The target is a DUF1508 domain-containing protein from Methylobacterium.

Target sequence: MEFRVEQEQPGQWGWRLLGPRGVTLLRSDETYGSQVQASAAATAFARLVVQASRRMTAPAPVVVLP

Starting nanobody, numbered sequentially along the chain: QVQLQESGGGLVQAGGSLRLSCVASGRISSANIMVWFRQAPGKERKFVAAIANEDTYYAESVKGRFTISRDNAKNTVHLQMNSLKPEDTAVYYCHSLNLLTYARYWGKGTQVTVSS

Predicted complex (target, then binder):
Amino acid sequence: MEFRVEQEQPGQWGWRLLGPRGVTLLRSDETYGSQVQASAAATAFARLVVQASRRMTAPAPVVVLP
Amino acid sequence: QVQLQESGGGLVQAGGSLRLSCVASGRISSANIMVWFRQAPGKERKFVAAIANEDTYYAESVKGRFTISRDNAKNTVHLQMNSLKPEDTAVYYCHSLNLLTYARYWGKGTQVTVSS
């Protein structure tokens, strides 16, 4: 499971949470003006995933930058 | 298999409050991320708030006004919406993601209309 930060259009960045086989589990519905802003948003959301996973054996998500 | 049912929507004057509920017909565990989304007419479905265990995350447009919470005993997630504005008018959807199985479920939505 990984977060992927992607540029949809020039100046329009977003993130996706990908599961097995590259299936999109969640995506940002807001676009961000920069890769740094999108990565910060993905990292903030990843905190929720890490907290949920502390009570199970699932691996922590990885944020992948282009 | 999980089914999600939203309730608590309605018509409210600007400045008012509503409390949305999402009841699950299956088990919601600590491995679930529960999310509220909203969709205004002619617009994309937008993130509102998420909860995993005790951690929460809010869209900037709702911080300080909305509170997401979970009642595990009742298998229910709530969205307390205060200081409502006409731009909060939308269909609100409950969403569940299980981090172990990757199962995803959507509710049918509940309409919230905020009049000036």

All structures and binding outcomes here are computed predictions, and none comes from an assay.

The first variant carries L99D in the binder's CDR3, where Leu99 rests against the target's Met1, Val49 and Met56. Predicted binding is reduced relative to the starting design. The variant cannot be placed reliably on the target, but a charged carboxylate is probably a poor fit among three nonpolar side chains.

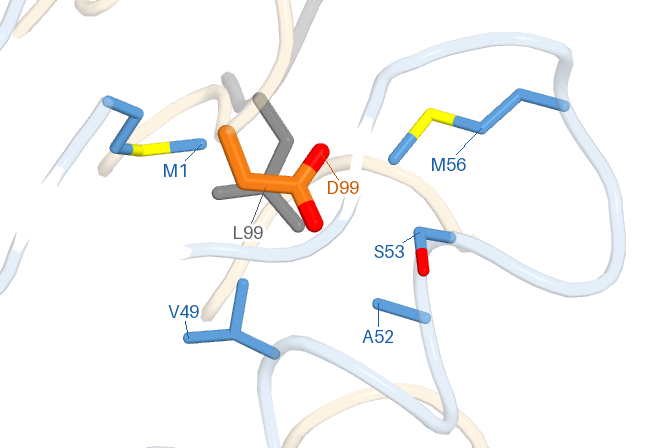
L99D overlaid on the earlier pose, with the old side chain in gray, the new one in orange, and target residues including Met1, Val49 and Met56 in blue. The close-ups each come from a single predicted structure, whose polar contacts are dashed; the text goes by what most predictions agree on, which may be fewer bonds.

A52V enlarges a CDR2 alanine that touches the target's Leu48. Predicted binding is essentially unchanged, and the alanine stays. The modelled pose is too uncertain to show where the two extra methyl groups go.

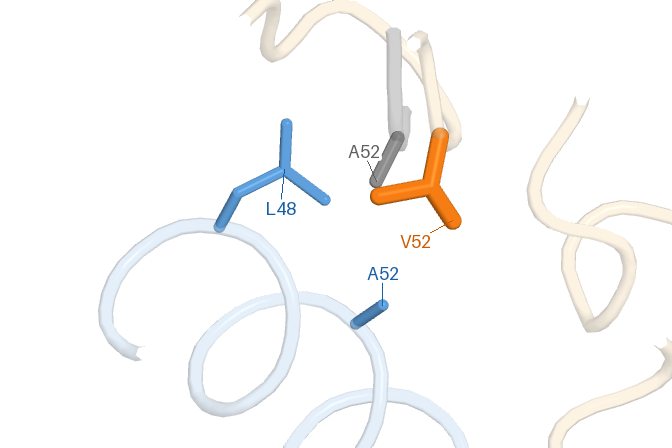
A52V beside the target's Leu48 and Ala52.

L100E puts an acid in place of a CDR3 leucine that lies against the target's Met56. This variant is predicted to bind more tightly and becomes the best design so far. Glu100 has no stable partner, and the binder's Leu99 also loses touch with Met56, so the contacts do not explain the gain.

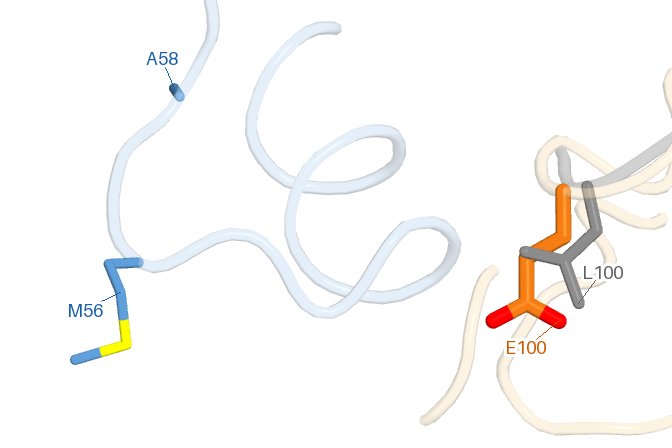
L100E with the target's Met56 and Ala58.

S30W, I33W and V35F bring three aromatic side chains into CDR1. Ile33 sits against the target's Phe45, while Ser30 only grazes target residues Gln51 and Ala52, and Val35 grazes Leu26. Computed binding goes down sharply. No dependable pose emerges; the added bulk may crowd the interface, though no single mutation can be blamed.

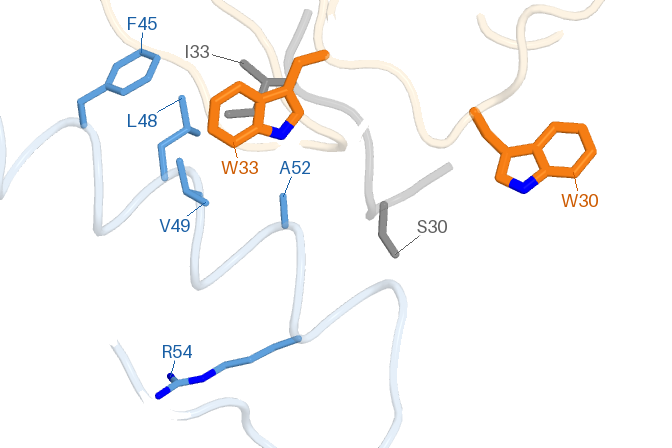
I33W and S30W near target residues including Phe45, Leu48 and Ala52.

Y57K replaces a CDR2 tyrosine that hydrogen-bonds to the target's Tyr32 and covers Ala44, Phe45 and Leu48 on the target helix. The mutation is expected to hurt. Lys57 keeps only the Phe45 contact, and the binder's Lys46 parts from the target's Asp29. A flexible, positively charged side chain probably suits this nonpolar patch poorly.

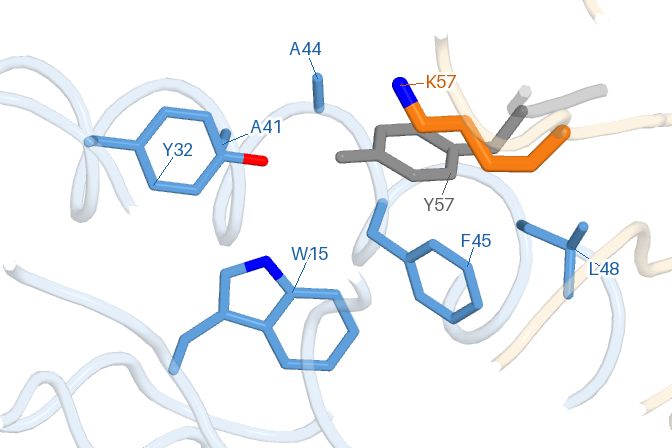
Y57K among the target's Tyr32, Ala44, Phe45 and Leu48.

Another variant combines S30P and A31G in CDR1 with L97P in CDR3. Ser30 and Ala31 just brush the target helix around Ala52, whereas Leu97 nestles against Leu25 and Leu26 on a target strand. The combination underperforms badly in silico. Its placement is uncertain, but two prolines and a glycine could distort the loops, and the leucine's packing is probably missed.

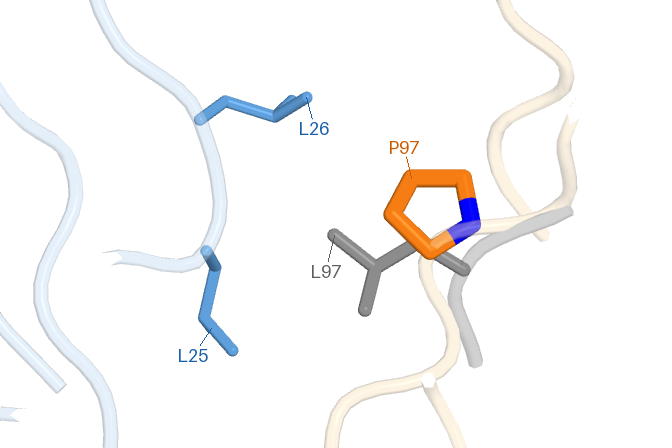
L97P overlaid on the earlier pose, next to the target's Leu25 and Leu26.

I51P, A52G and N53V alter three consecutive CDR2 residues. The binder's Ala52 contacts the target's Leu48, Ile51 skims it, and Asn53 hydrogen-bonds to the target backbone at Gln51. The variant is predicted to bind more weakly and has no trustworthy pose. Valine's side chain cannot make that hydrogen bond, and the proline and glycine may also reshape the loop.

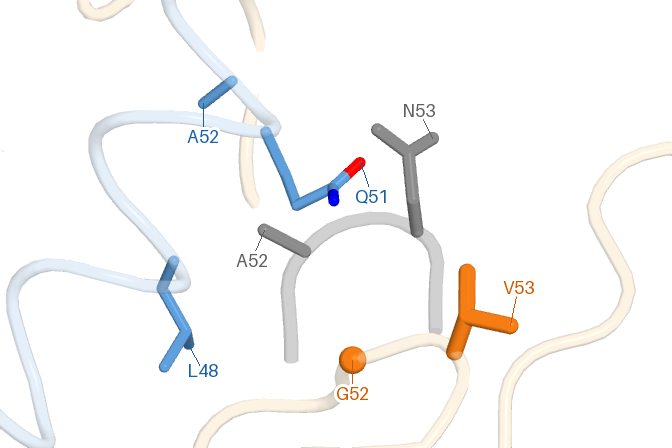
N53V and A52G overlaid on the earlier pose, with the target's Leu48, Gln51 and Ala52.

N53F, D55S and L97G span CDR2 and CDR3. Asn53 bonds to the target's Gln51 backbone, Asp55 forms a salt bridge with its Arg47 and touches Leu48 and Gln51, and Leu97 meets its Leu25 and Leu26. Predicted binding is greatly reduced. The new contacts cannot be read with confidence, but giving up polar and hydrophobic interactions together is a plausible cause.

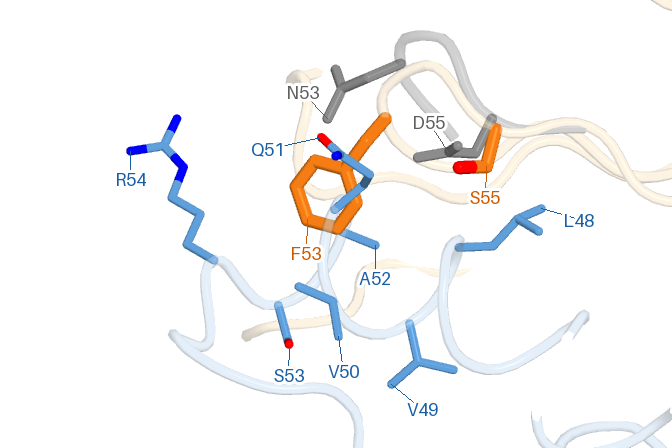
D55S and N53F overlaid on the earlier pose, along target residues Leu48 to Arg54.

Y57R returns to the binder tyrosine that bonds to the target's Tyr32 and lies over Ala44, Phe45 and Leu48. Computed binding goes down. Arg57 loses the hydrogen bond yet still reaches all three helix residues, which suggests that contact alone is not enough when the side chain is positively charged.

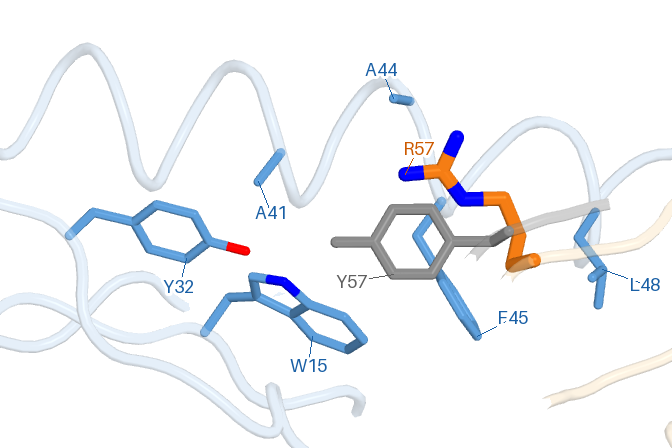
Y57R with the target's Tyr32, Ala44, Phe45 and Leu48.

Y57I swaps the same tyrosine, with its hydrogen bond and helix contacts, for a branched hydrocarbon. Predicted binding is about the same, so Tyr57 remains. Ile57 holds the three helix contacts without bonding to the target's Tyr32. Elsewhere, the binder's Arg45 gains a salt bridge to the target's Asp29 and Leu99 regains the target's Met56, while binder residues Lys46 and Glu60 lose contacts. Nonpolar character seems to matter more here than the hydrogen bond, although those shifts may compensate for its loss.

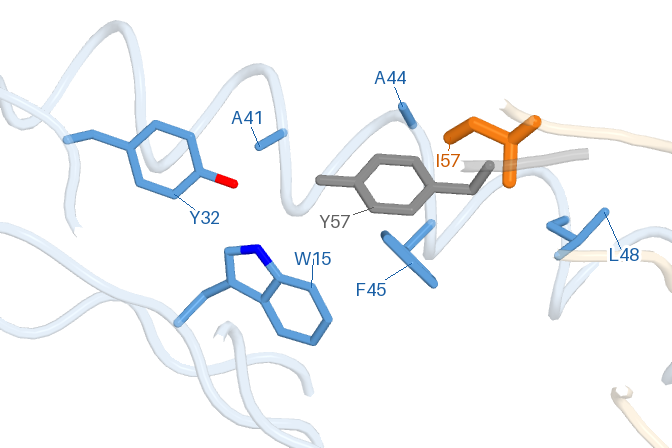
Y57I facing the target's Tyr32, Ala44, Phe45 and Leu48.

I33Y, D55L and T56N come together. In the binder, Ile33 leans on the target's Phe45, Asp55 pairs with its Arg47, and Thr56 lightly touches its Leu48. This set is expected to hurt considerably. With no reliable pose, crowding by the tyrosine and loss of the salt bridge are both possible reasons.

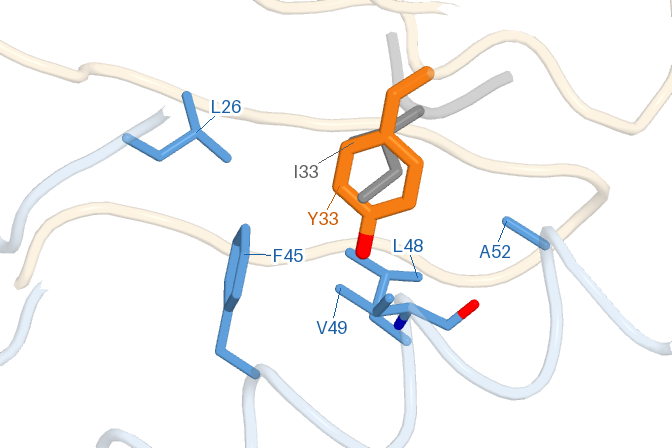
I33Y amid target residues including Leu26, Phe45 and Val49.

D55E adds one methylene to the CDR2 acid that pairs with the target's Arg47 and touches Leu48 and Gln51. Predicted binding is improved, and the mutation joins L100E in the best design so far. Glu55 keeps those interactions and now also lies against Arg47, so the longer reach probably improves packing while preserving the charge pair. The binder's Tyr57 gains a hydrogen bond to the target's Trp15 and Leu99 reaches the target's Ser53, though binder Ala50 leaves target Phe45.

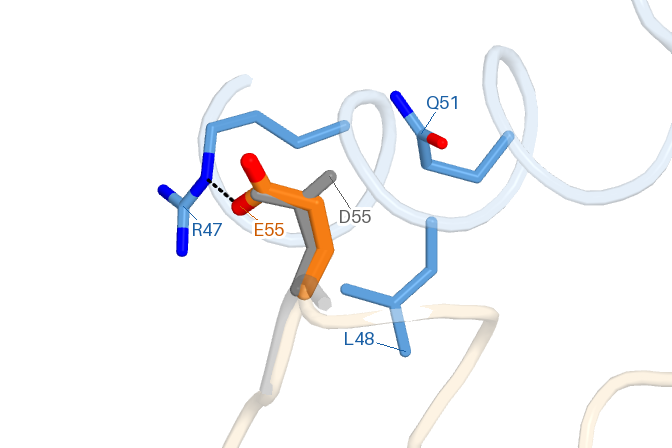
D55E alongside the target's Arg47, Leu48 and Gln51.

Y102W enlarges a CDR3 aromatic residue that rests on the target's Pro20 and Leu25. The variant underperforms in silico and is set aside. Trp102 adds contacts with the target's Met1 and Gly19, but among other shifts, binder Ile33 loses target Phe45 and binder Tyr57 loses target Trp15. The local gain may come at the expense of the fit elsewhere.

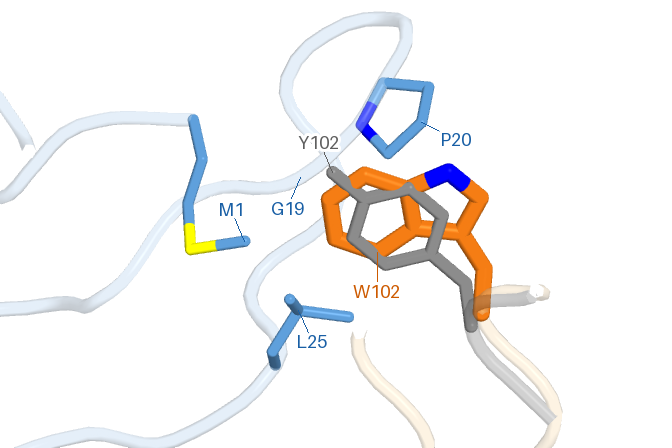
Y102W with the target's Met1, Gly19, Pro20 and Leu25.

The next variant combines Y102W with N32S in CDR1 and A59G in CDR2. Tyr102 lies on the target's Pro20 and Leu25, while Asn32 only grazes the target's Ala52, and Ala59 its Asp29 and Glu30. Computed binding goes up, and all three mutations are carried forward. Trp102 adds the target's Met1, while Ser32 and Gly59 stay marginal. Binder residues Ser30, Ala31 and Ala50 pick up the target's Arg55, Met56 and Phe45, respectively, as a few other contacts drop away. Since Y102W alone is expected to hurt, one or both smaller residues may let the loops settle in a way that accommodates it.

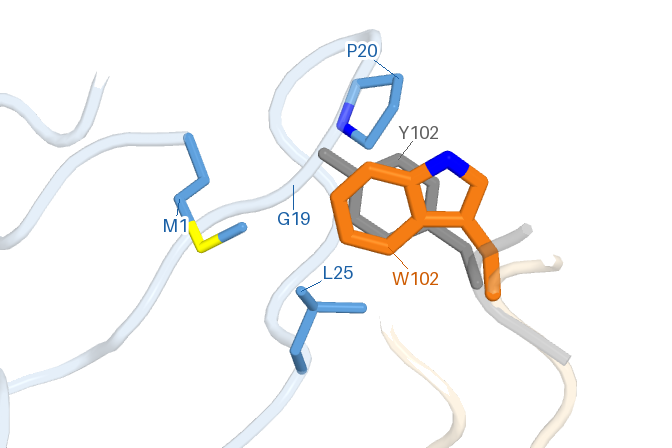
Y102W in the triple variant, near the target's Met1, Gly19, Pro20 and Leu25.

L99Y places a phenol ring where the binder's Leu99 now meets the target's Met1, Val49 and Ala52. The variant is predicted to bind far more weakly. Tyr99 keeps Met1 and hydrogen-bonds to the target backbone at Ala52 and Ser53, but no longer touches Val49. The binder also loses Ile33's contact with target Phe45 and the packing of Ser30 and Asn53 against target Arg55. Together with L99D, this suggests a site suited to a medium-sized, nonpolar side chain.

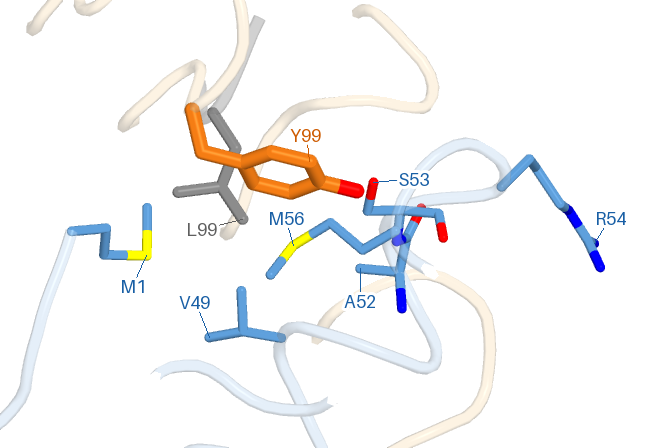
L99Y among target residues including Met1, Val49, Ala52 and Ser53.

E100L restores the starting leucine in CDR3. In the best design so far, Glu100 lies against the target's Met56 and Thr57, hydrogen-bonding to the Thr57 side chain and the backbone of Thr57 and Ala58. Predicted binding is reduced, so the glutamate stays. Leu100 touches only Met56, and the lost hydrogen bonds likely outweigh the contacts gained elsewhere.

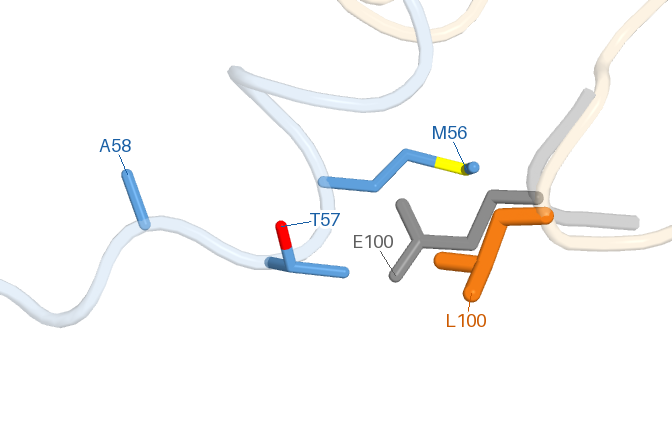
E100L beside the target's Met56, Thr57 and Ala58.

The best design overall carries N32S, D55E, A59G, L100E and Y102W. It is predicted to bind far more tightly than the starting nanobody, with moderate confidence in the modelled interface.

Final sequence: QVQLQESGGGLVQAGGSLRLSCVASGRISSASIMVWFRQAPGKERKFVAAIANEETYYGESVKGRFTISRDNAKNTVHLQMNSLKPEDTAVYYCHSLNLETWARYWGKGTQVTVSS

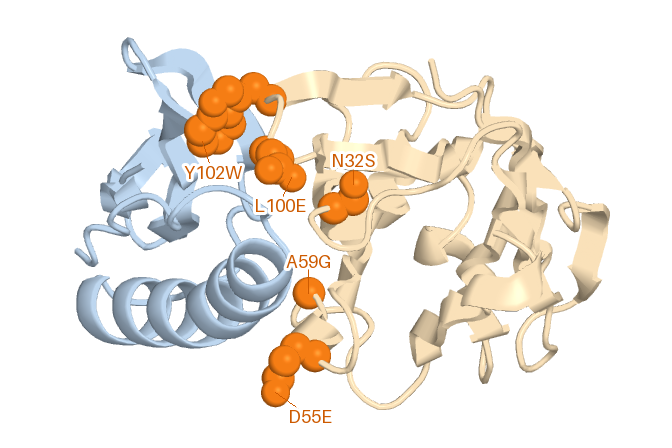
The final complex, with the target in pale blue, the binder in pale orange, and side chains that differ from the start as orange spheres.

The predictions favor a binder that covers the nonpolar faces of the target's helix and nearby strand. Binder residues Ile33, Phe47, Ala50, Ala52, Tyr57 and Leu99 cover the helix around Phe45, Leu48 and Val49, while the binder's Val35, Phe37, Leu97 and Trp102 cover the strand's Leu25 and Leu26. Binder position 57 does best with tyrosine or isoleucine, and position 99 with leucine. Tryptophan at 102 is favored only in the company of N32S and A59G. Around this core, the predictions prefer glutamate at 55, to pair with the target's Arg47, and at 100, to hydrogen-bond with its Thr57 and Ala58.

They disfavor a positive charge at binder position 57 and either an acid or a bulky ring at 99. Aromatics at 33, proline or glycine at 97, hydrophobic replacements for Asn53 and removal of the acid at 55 also look best avoided, although each appears only alongside other mutations.